# Designing a minibinder against adenosylcobinamide kinase

The target is adenosylcobinamide kinase from Geovibrionaceae, or possibly one domain of it.

Target sequence: MITGGAGAGKTAHALTLAAEYGRKLYVATAESTDEEMQVKIDAHKAERDETYQTAEEPLEIHKAVNSADADVVIIDCLTFWVNNLMHYGKDYDEYFEKLMGSLKRSAKPVIIVTNEVGFGIIPWDKETRLYAKLLSKINKQLARSADNVIMMVSGLELRVK

Starting binder sequence: QFNADQAMMLANVVADAARQGGPDADEALATYREFRRLVRRYRREERRRERRGGGADPALVAKLERLEAELRRFFFDYFI

Predicted structure:
Amino acid sequence: MITGGAGAGKTAHALTLAAEYGRKLYVATAESTDEEMQVKIDAHKAERDETYQTAEEPLEIHKAVNSADADVVIIDCLTFWVNNLMHYGKDYDEYFEKLMGSLKRSAKPVIIVTNEVGFGIIPWDKETRLYAKLLSKINKQLARSADNVIMMVSGLELRVK
Amino acid sequence: QFNADQAMMLANVVADAARQGGPDADEALATYREFRRLVRRYRREERRRERRGGGADPALVAKLERLEAELRRFFFDYFI
């Protein structure tokens, strides 16, 4: 699990860790909502070489963990994924259980990118508080079960476990 | 359909990241402040429509959707 603040270098570090593997599956949770967003998505895709396959999966990320002929899977990111679950009105506990279950059954390394949100700020509205609670809940479940937890600080790795 | 509560949640998360020193923070916060003002106006007009009837102002909804798209692109920049 790779976590940290915005712009801390989490995705770049995930790609560095994945570089030792042959075939890589990048699971993109960001959804294209306009042409400018599609340009950003395509630019990020172009940064990855021919050893990468990309699965655009805003919701059913658990299906991507076990379905590919890949030596390593990167899920980028849970921050966007939890937002997607809220947007489409999904059952959060059901989706968290599906993800955790697929990770337990996976025989290949899985690198998960997430974020630390709400450092020093208490959200005023119920929806923002719910988002922070849900992201914290899945991050805690992953950190507890992960083999490695890395916090990115200004592009530098801090190993938490 | 425009969901004011979910769009405002996205905006608040972007603003939180921008305040922590994210790239283009001044632009992101300016977009957030404009969006927040227009959401407050939308919610007031929604309450008036509940009393009197009528549809949402299409120009206001269009502007809110454009600003939400800008905030979603900042969300991508900050977290991807």
């Amino acid at each position: 699990m790779i976590t940290g603040g915005a712009g801390a270098g989490k995705t770049a570090h995930a790609l560095t860790l994945a570089a030792e593997y042959g075939r890589k599956l990048y699971v993109a949770t960001a959804e294209s909502t306009d042409e400018e967003m599609q340009v950003k998505i395509d630019a990020h895709k172009a940064e990855r070489d021919e050893t990468y396959q990309t699965a655009e999966e805003p919701l059913e990320i658990h299906k991507a963990v076990n379905s590919a002929d890949a030596d390593v899977v990167i899920i980028d990111c849970l921050t966007f994924w939890v937002n997607n679950l809220m947007h489409y009105g999904k059952d959060y506990d059901e989706y968290f259980e599906k993800l955790m279950g697929s990770l337990k059954r996976s025989a290949k390394p899985v690198i998960i990118v997430t974020n630390e949100v709400g450092f020093g700020i208490i959200p005023w509205d119920k929806e923002t508080r719910l988002y922070a609670k849900l992201l914290s809940k899945i991050n805690k479940q992953l950190a507890r079960s992960a083999d490695n937890v890395i916090m990115m600080v200004s592009g530098l790795e801090l190993r938490v476990k | 359909q425009f969901n004011a509560d979910q769009a405002m949640m996205l905006a608040n998360v972007v603003a939180d990241a921008a305040r922590q020193g994210g790239p283009d923070a001044d632009e992101a916060l300016a977009t957030y402040r404009e969006f927040r003002r227009l959401v407050r106006r939308y919610r007031r007009e929604e309450r008036r429509r509940e009393r009197r009837g009528g549809g949402a102002d299409p120009a206001l909804v269009a502007k809110l959707e454009r600003l939400e798209a800008e905030l979603r692109r900042f969300f991508f920049d900050y977290f991807i």

Nothing here comes from a binding experiment; every structure and every effect is a computed prediction.

## 1. What is Q6F likely to do to binding?

Likely nothing. Q6, in the binder's first helix, hydrogen bonds to the target's H87 and the backbone of M86, and rests against E127. Phenylalanine cannot make those bonds and instead lies against the target's N83, M86 and H87. The new packing seems to roughly repay the lost polar contacts, and the starting design remains the best design so far.

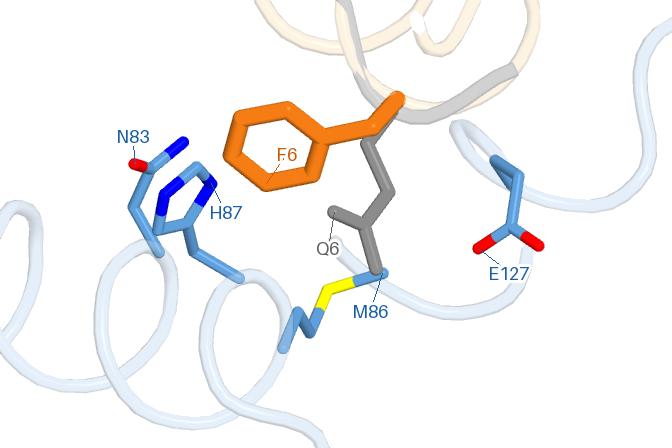
Q6F beside the target's N83, M86, H87 and E127, with the old side chain in gray, the new one in orange and the target's residues in blue. The close-ups each come from a single predicted structure, whose polar contacts are dashed; the description keeps to bonds found in a majority of the models.

## 2. Would the M9Q/A69V variant outcompete the best design so far for the target?

No, it is predicted to lose by a wide margin. With no reliable bound arrangement modelled, only the old contacts offer clues. The binder's M9 nestles among the target's M86, E127, T128 and Y131, while A69, in the third helix, only grazes the target's D34. A polar amide in place of the well-packed methionine is the likelier culprit, though the two substitutions are not tested apart. Neither is kept.

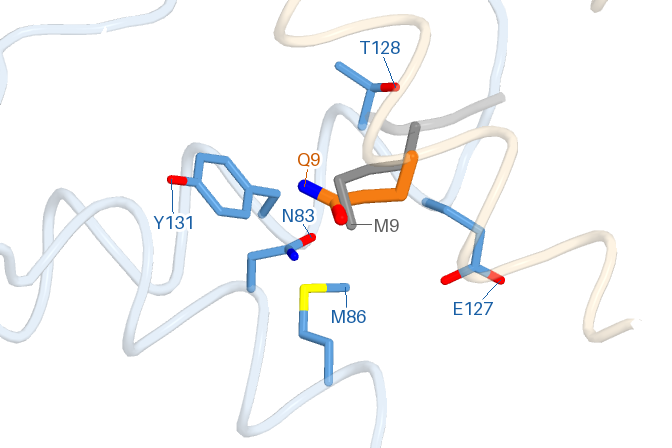
M9Q with the target's N83, M86, E127, T128 and Y131.

## 3. Does R72E/R73Q raise predicted binding?

It doesn't; predicted binding is about flat. In the binder's third helix, R72 lies against the target's T33 and M37, and R73 forms salt bridges with D34 and E36. Afterwards, E72 hydrogen bonds to the target's T33, and Q73 hydrogen bonds to E36 while still leaning on E36 and K40. Exposed salt bridges often contribute little because water competes for the charges, which may explain why hydrogen bonds can stand in. Both arginines stay for the next step.

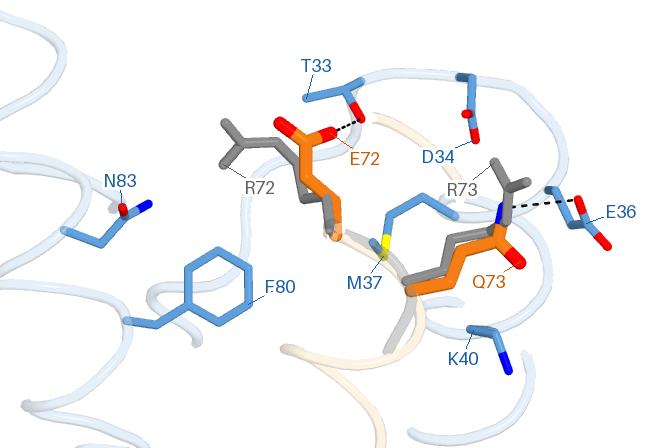
R72E and R73Q among the target's T33, D34, E36, M37 and K40.

## 4. What is Q6Y/D16N likely to do to binding?

Likely enhance it. The binder's Y6 gives up glutamine's hydrogen bonds and packs against the target's N83, M86 and H87, as phenylalanine did, but it also hydrogen bonds to N83. Farther along the first helix, N16 keeps the bond that D16 made to the target's G118 backbone, sheds a negative charge and gains contact with F119.

The tyrosine's hydroxyl, the neutral amide or both could account for the gain, which comes even though the binder's Y78 loses a backbone bond to the target's G7. Both substitutions are carried forward.

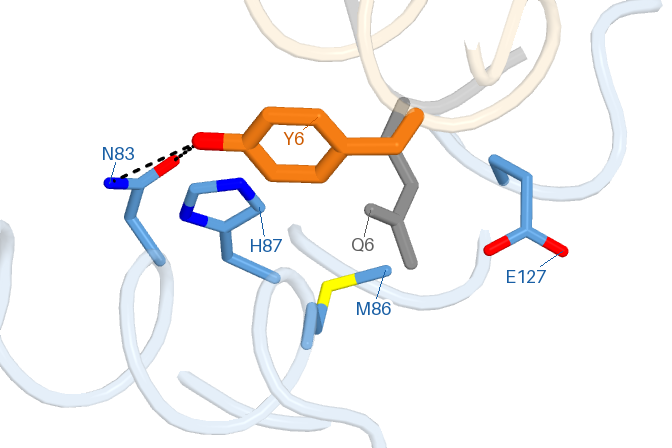
Q6Y with the target's N83, M86, H87 and E127.

## 5. Would the F76K/F79L variant outcompete the best design so far?

No, it would plausibly fall far behind, and no trustworthy complex emerges. The binder's F76 fills a largely nonpolar pocket lined by the target's A30, M37, K40, I41, H44 and F80. Lysine would bring a charge into that pocket, next to the target's own lysine. The binder's F79 covers the target's T79, N115 and V117, and leucine offers a smaller surface with no flat ring. Either loss could matter, and both substitutions are dropped.

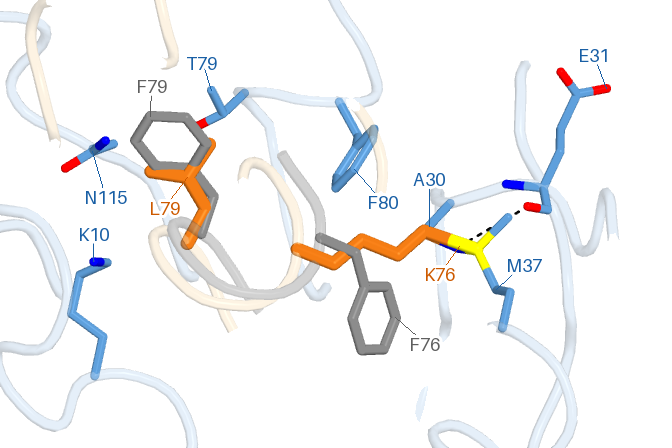
F76K and F79L near the target's A30, M37, T79, F80 and N115.

## 6. Does A69N raise predicted binding?

It doesn't; the prediction hardly moves. The binder's A69 sits at the rim of the interface, just brushing the target's D34. Asparagine brushes T33 as well but forms no hydrogen bond with either, so its amide probably remains mostly in water. The best design so far is unchanged.

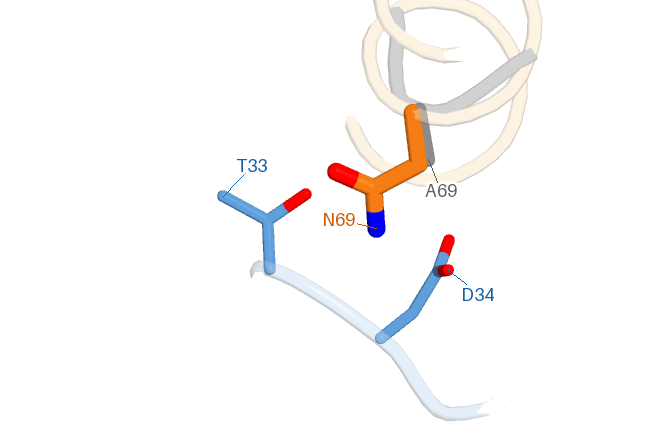
A69N beside the target's T33 and D34.

## 7. What is R72Y likely to do to binding?

Likely strengthen it. The binder's Y72 keeps the arginine's contacts with the target's T33 and M37, reaches F80 and adds a hydrogen bond to the backbone of E31. Tyrosine appears to suit this mixed surface, offering a rigid ring to the nonpolar side chains and a hydroxyl to the backbone. As the only substitution in this step, it earns the credit and joins Q6Y/D16N in the best design so far.

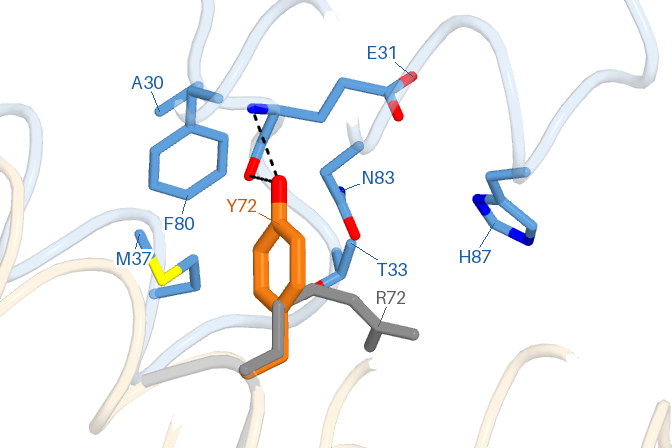
R72Y with the target's A30, E31, T33, M37 and F80.

## 8. Would the V13D/D77A variant outcompete the best design so far?

No, it is expected to lose badly, and its position on the target cannot be modelled with confidence. The binder's V13 rests on the target's Y131, and its D77 forms a salt bridge with the target's K40. The pair puts a charge against an aromatic ring on one helix and removes a charge pairing on the other. Both changes look unfavorable, but their shares cannot be separated, and neither is kept.

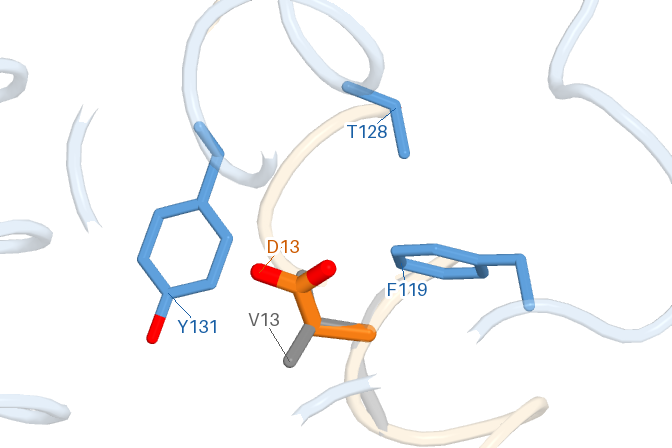
V13D, with the variant laid onto the earlier design's pose, near the target's F119, T128 and Y131.

## 9. Does N16I/F79I raise predicted binding?

It doesn't; it lowers it. The binder's I16 touches the target's F119 and W124, but a hydrocarbon side chain cannot keep asparagine's hydrogen bond to the G118 backbone. The binder's I79 holds on to the target's T79 and N115 and picks up F80, while losing the ring's contacts with A6 and V117. The missing bond, the shorter reach or both may be responsible. N16 and F79 stay.

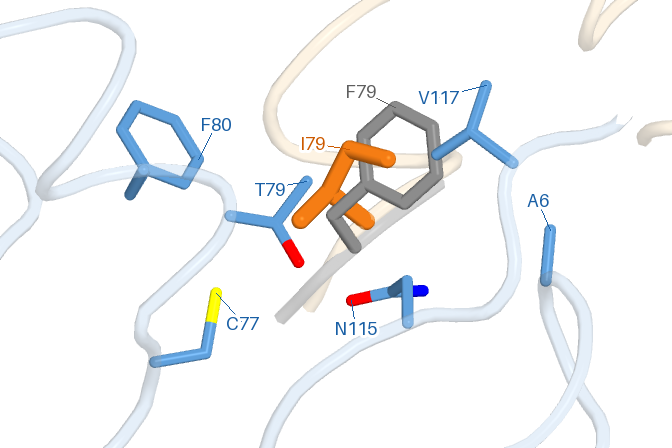
F79I among the target's A6, T79, F80, N115 and V117.

## 10. What is M9L likely to do to binding?

Likely diminish it sharply. The binder's L9 touches the same target residues as M9, namely M86, E127, T128 and Y131, so the contacts do not explain the drop. One possibility is that the site needs methionine's slender, flexible chain and fits a branched one poorly, though that would not by itself explain step 2, where polarity also changed. M9 is retained.

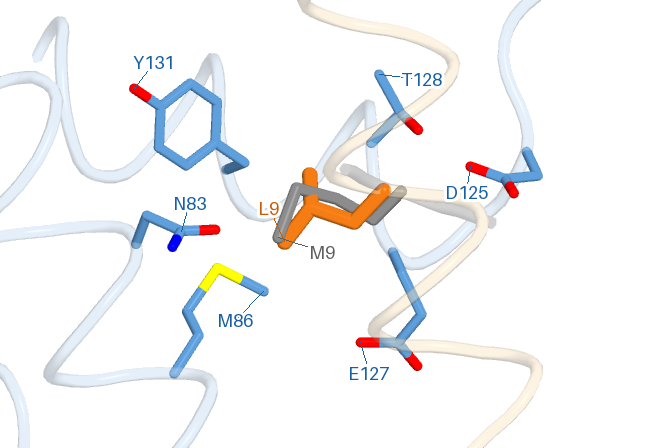
M9L with the target's M86, E127, T128 and Y131.

## 11. Would the M8P variant outcompete the best design so far?

No, plausibly it would lose. The binder's M8 only skims the target's T128, and P8 skims D125 and T128, so little changes at the interface itself. Proline lacks the backbone hydrogen that a helix uses for bonding, and it may disturb the first helix right beside M9. The substitution is discarded.

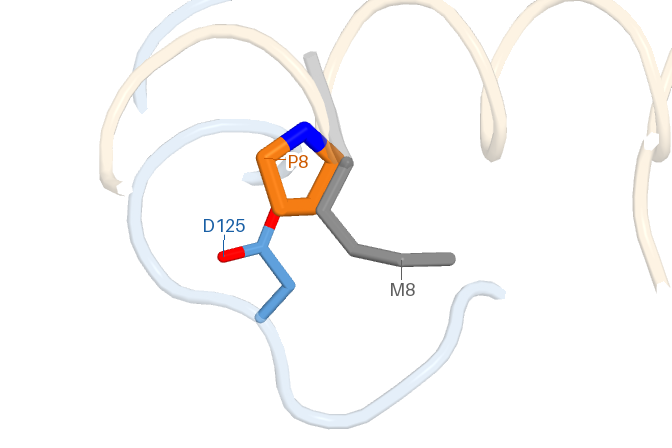
M8P near the target's D125.

## 12. Does A69N/F76W raise predicted binding?

It does. The binder's W76 keeps the phenylalanine's contacts with the target's A30, M37, K40, I41 and F80, and reaches H44, which F76 misses in the design it replaces. Nearby, the binder's F79 gains a backbone hydrogen bond to the target's N115 and loses touch with A6.

N69 again only grazes the target's T33 and D34. Since it made no clear difference alone in step 6, albeit in an earlier design, the larger ring filling the pocket is the more probable cause. Both substitutions are carried forward.

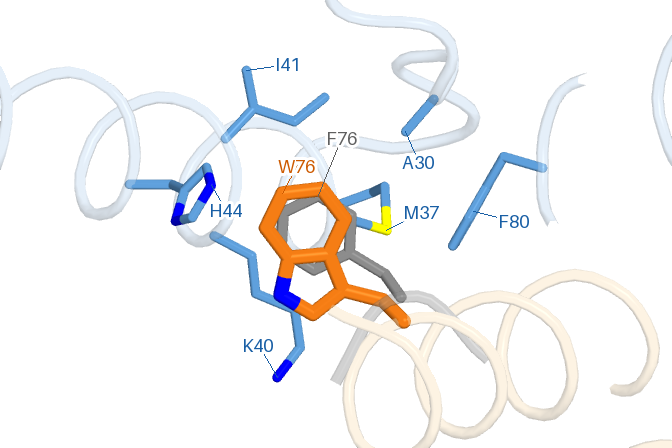
F76W among the target's A30, M37, K40, I41, H44 and F80.

## 13. What is E68R/W76F likely to do to binding?

Likely weaken it. The binder's position 68 has no lasting contact with the target as either glutamate or arginine. Returning to F76 gives up the target's I41, and the binder's F79 loses its backbone bond to N115, although Y78 and I80 form backbone bonds to the target's G7 and T11. This fits a preference for tryptophan, but an indirect effect of the charge reversal cannot be excluded. E68 and W76 stay.

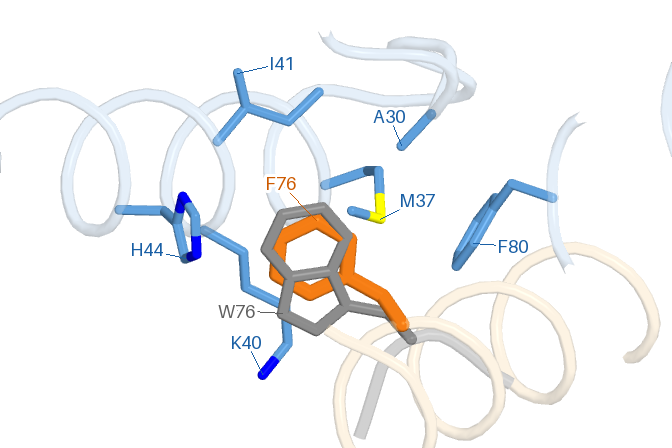
W76F with the target's A30, M37, K40, I41, H44 and F80.

## 14. Would the N12S variant outcompete the best design so far?

No, it would probably come second. N12, in the binder's first helix, hydrogen bonds to the target's D125 and T128, whereas the shorter serine bonds only to D125. The binder's N16 and Q20 also lose their bonds to the target's G118 backbone, and N16 leaves F119. The asparagine seems to help seat this whole stretch of helix, and it is kept.

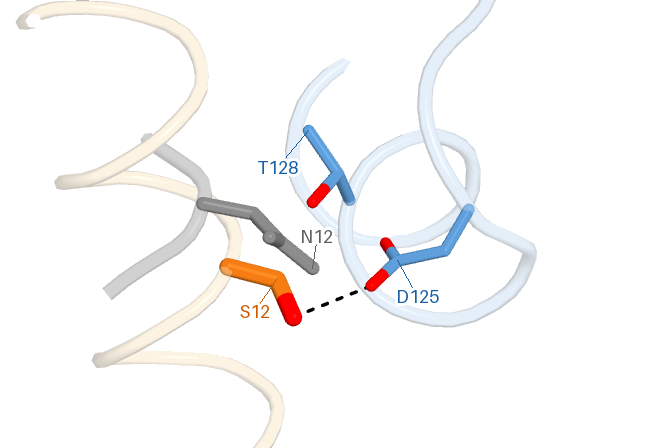
N12S with the target's D125 and T128.

## 15. Does N12S/I80S raise predicted binding?

It doesn't; it lowers it greatly. This time the binder's S12 merely rests on the target's T128, with no hydrogen bond to it or to D125. The binder's last residue, I80, packs against the target's H44, C77 and F80, and serine retains only F80. The drop exceeds that from N12S alone, which suggests that the chain's end needs nonpolar bulk. Neither substitution is adopted.

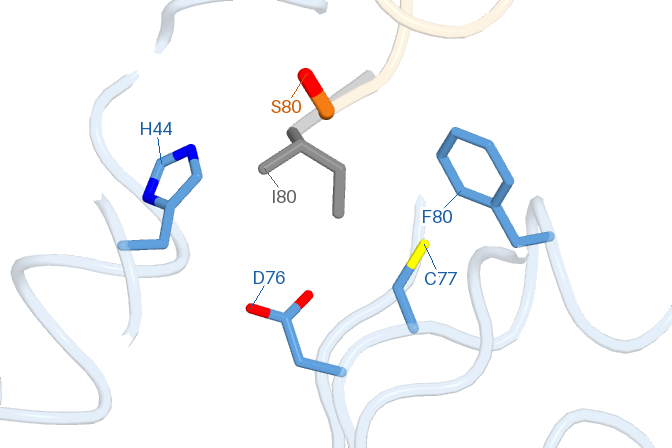
I80S near the target's H44, C77 and F80.

## 16. What is N12S/W76F likely to do to binding?

Likely diminish it a great deal. The binder's S12 again lacks the bonds to the target's D125 and T128, and N16 and Q20 let go of G118. The binder's F76 touches the same pocket residues as W76, so the contacts at that position do not show why this is worse than N12S alone. The smaller ring may fill the space less snugly, in line with steps 12 and 13. The variant is set aside.

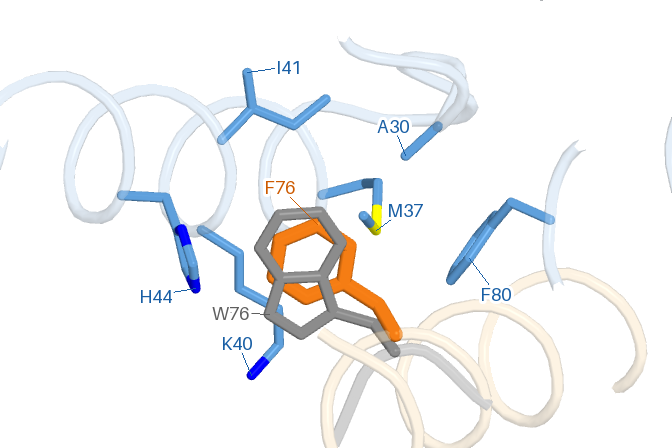
W76F among the target's A30, M37, K40, I41, H44 and F80.

## Which design comes out best?

The design from step 12, carrying Q6Y/D16N/A69N/R72Y/F76W, has a confidently modelled interface and is predicted to bind far better than the starting design.

Final binder sequence: QFNADYAMMLANVVANAARQGGPDADEALATYREFRRLVRRYRREERRRERRGGGADPALVAKLERLENELYRFFWDYFI

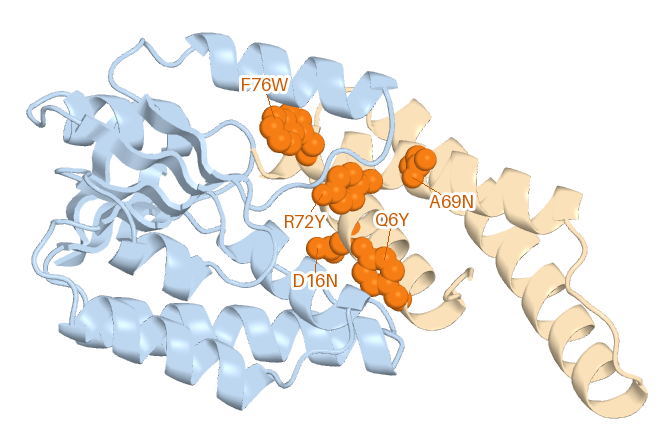
The whole final complex, with the target in pale blue, the binder in pale orange and the side chains that differ from the start as orange spheres.

## What does this target want from a binder?

On the binder's third helix, the predictions favor large aromatic side chains around the target's M37 and F80. These are tryptophan in the pocket at position 76, and tyrosine at 72, where it can also bond to the target's E31 backbone. They also favor a bulky nonpolar residue at the binder's position 80. F79 and the salt-bridging D77 look worth keeping, although each was changed only alongside another residue.

On the binder's first helix, they favor methionine at 9, against the target's M86 and Y131, and asparagine at 12, bonding to D125 and T128. Y6 and N16 help as a pair, bonding to the target's N83 and G118 respectively, and V13 supplies a nonpolar contact with Y131. The binder's position 69 accepts alanine or asparagine, and the salt bridges of R73 may be replaceable.

The predictions argue against proline at the binder's position 8, leucine at 9 and shrinking 12, 76 or 80. Less directly, they also argue against polar or charged side chains at the packed positions 9, 13 and 76.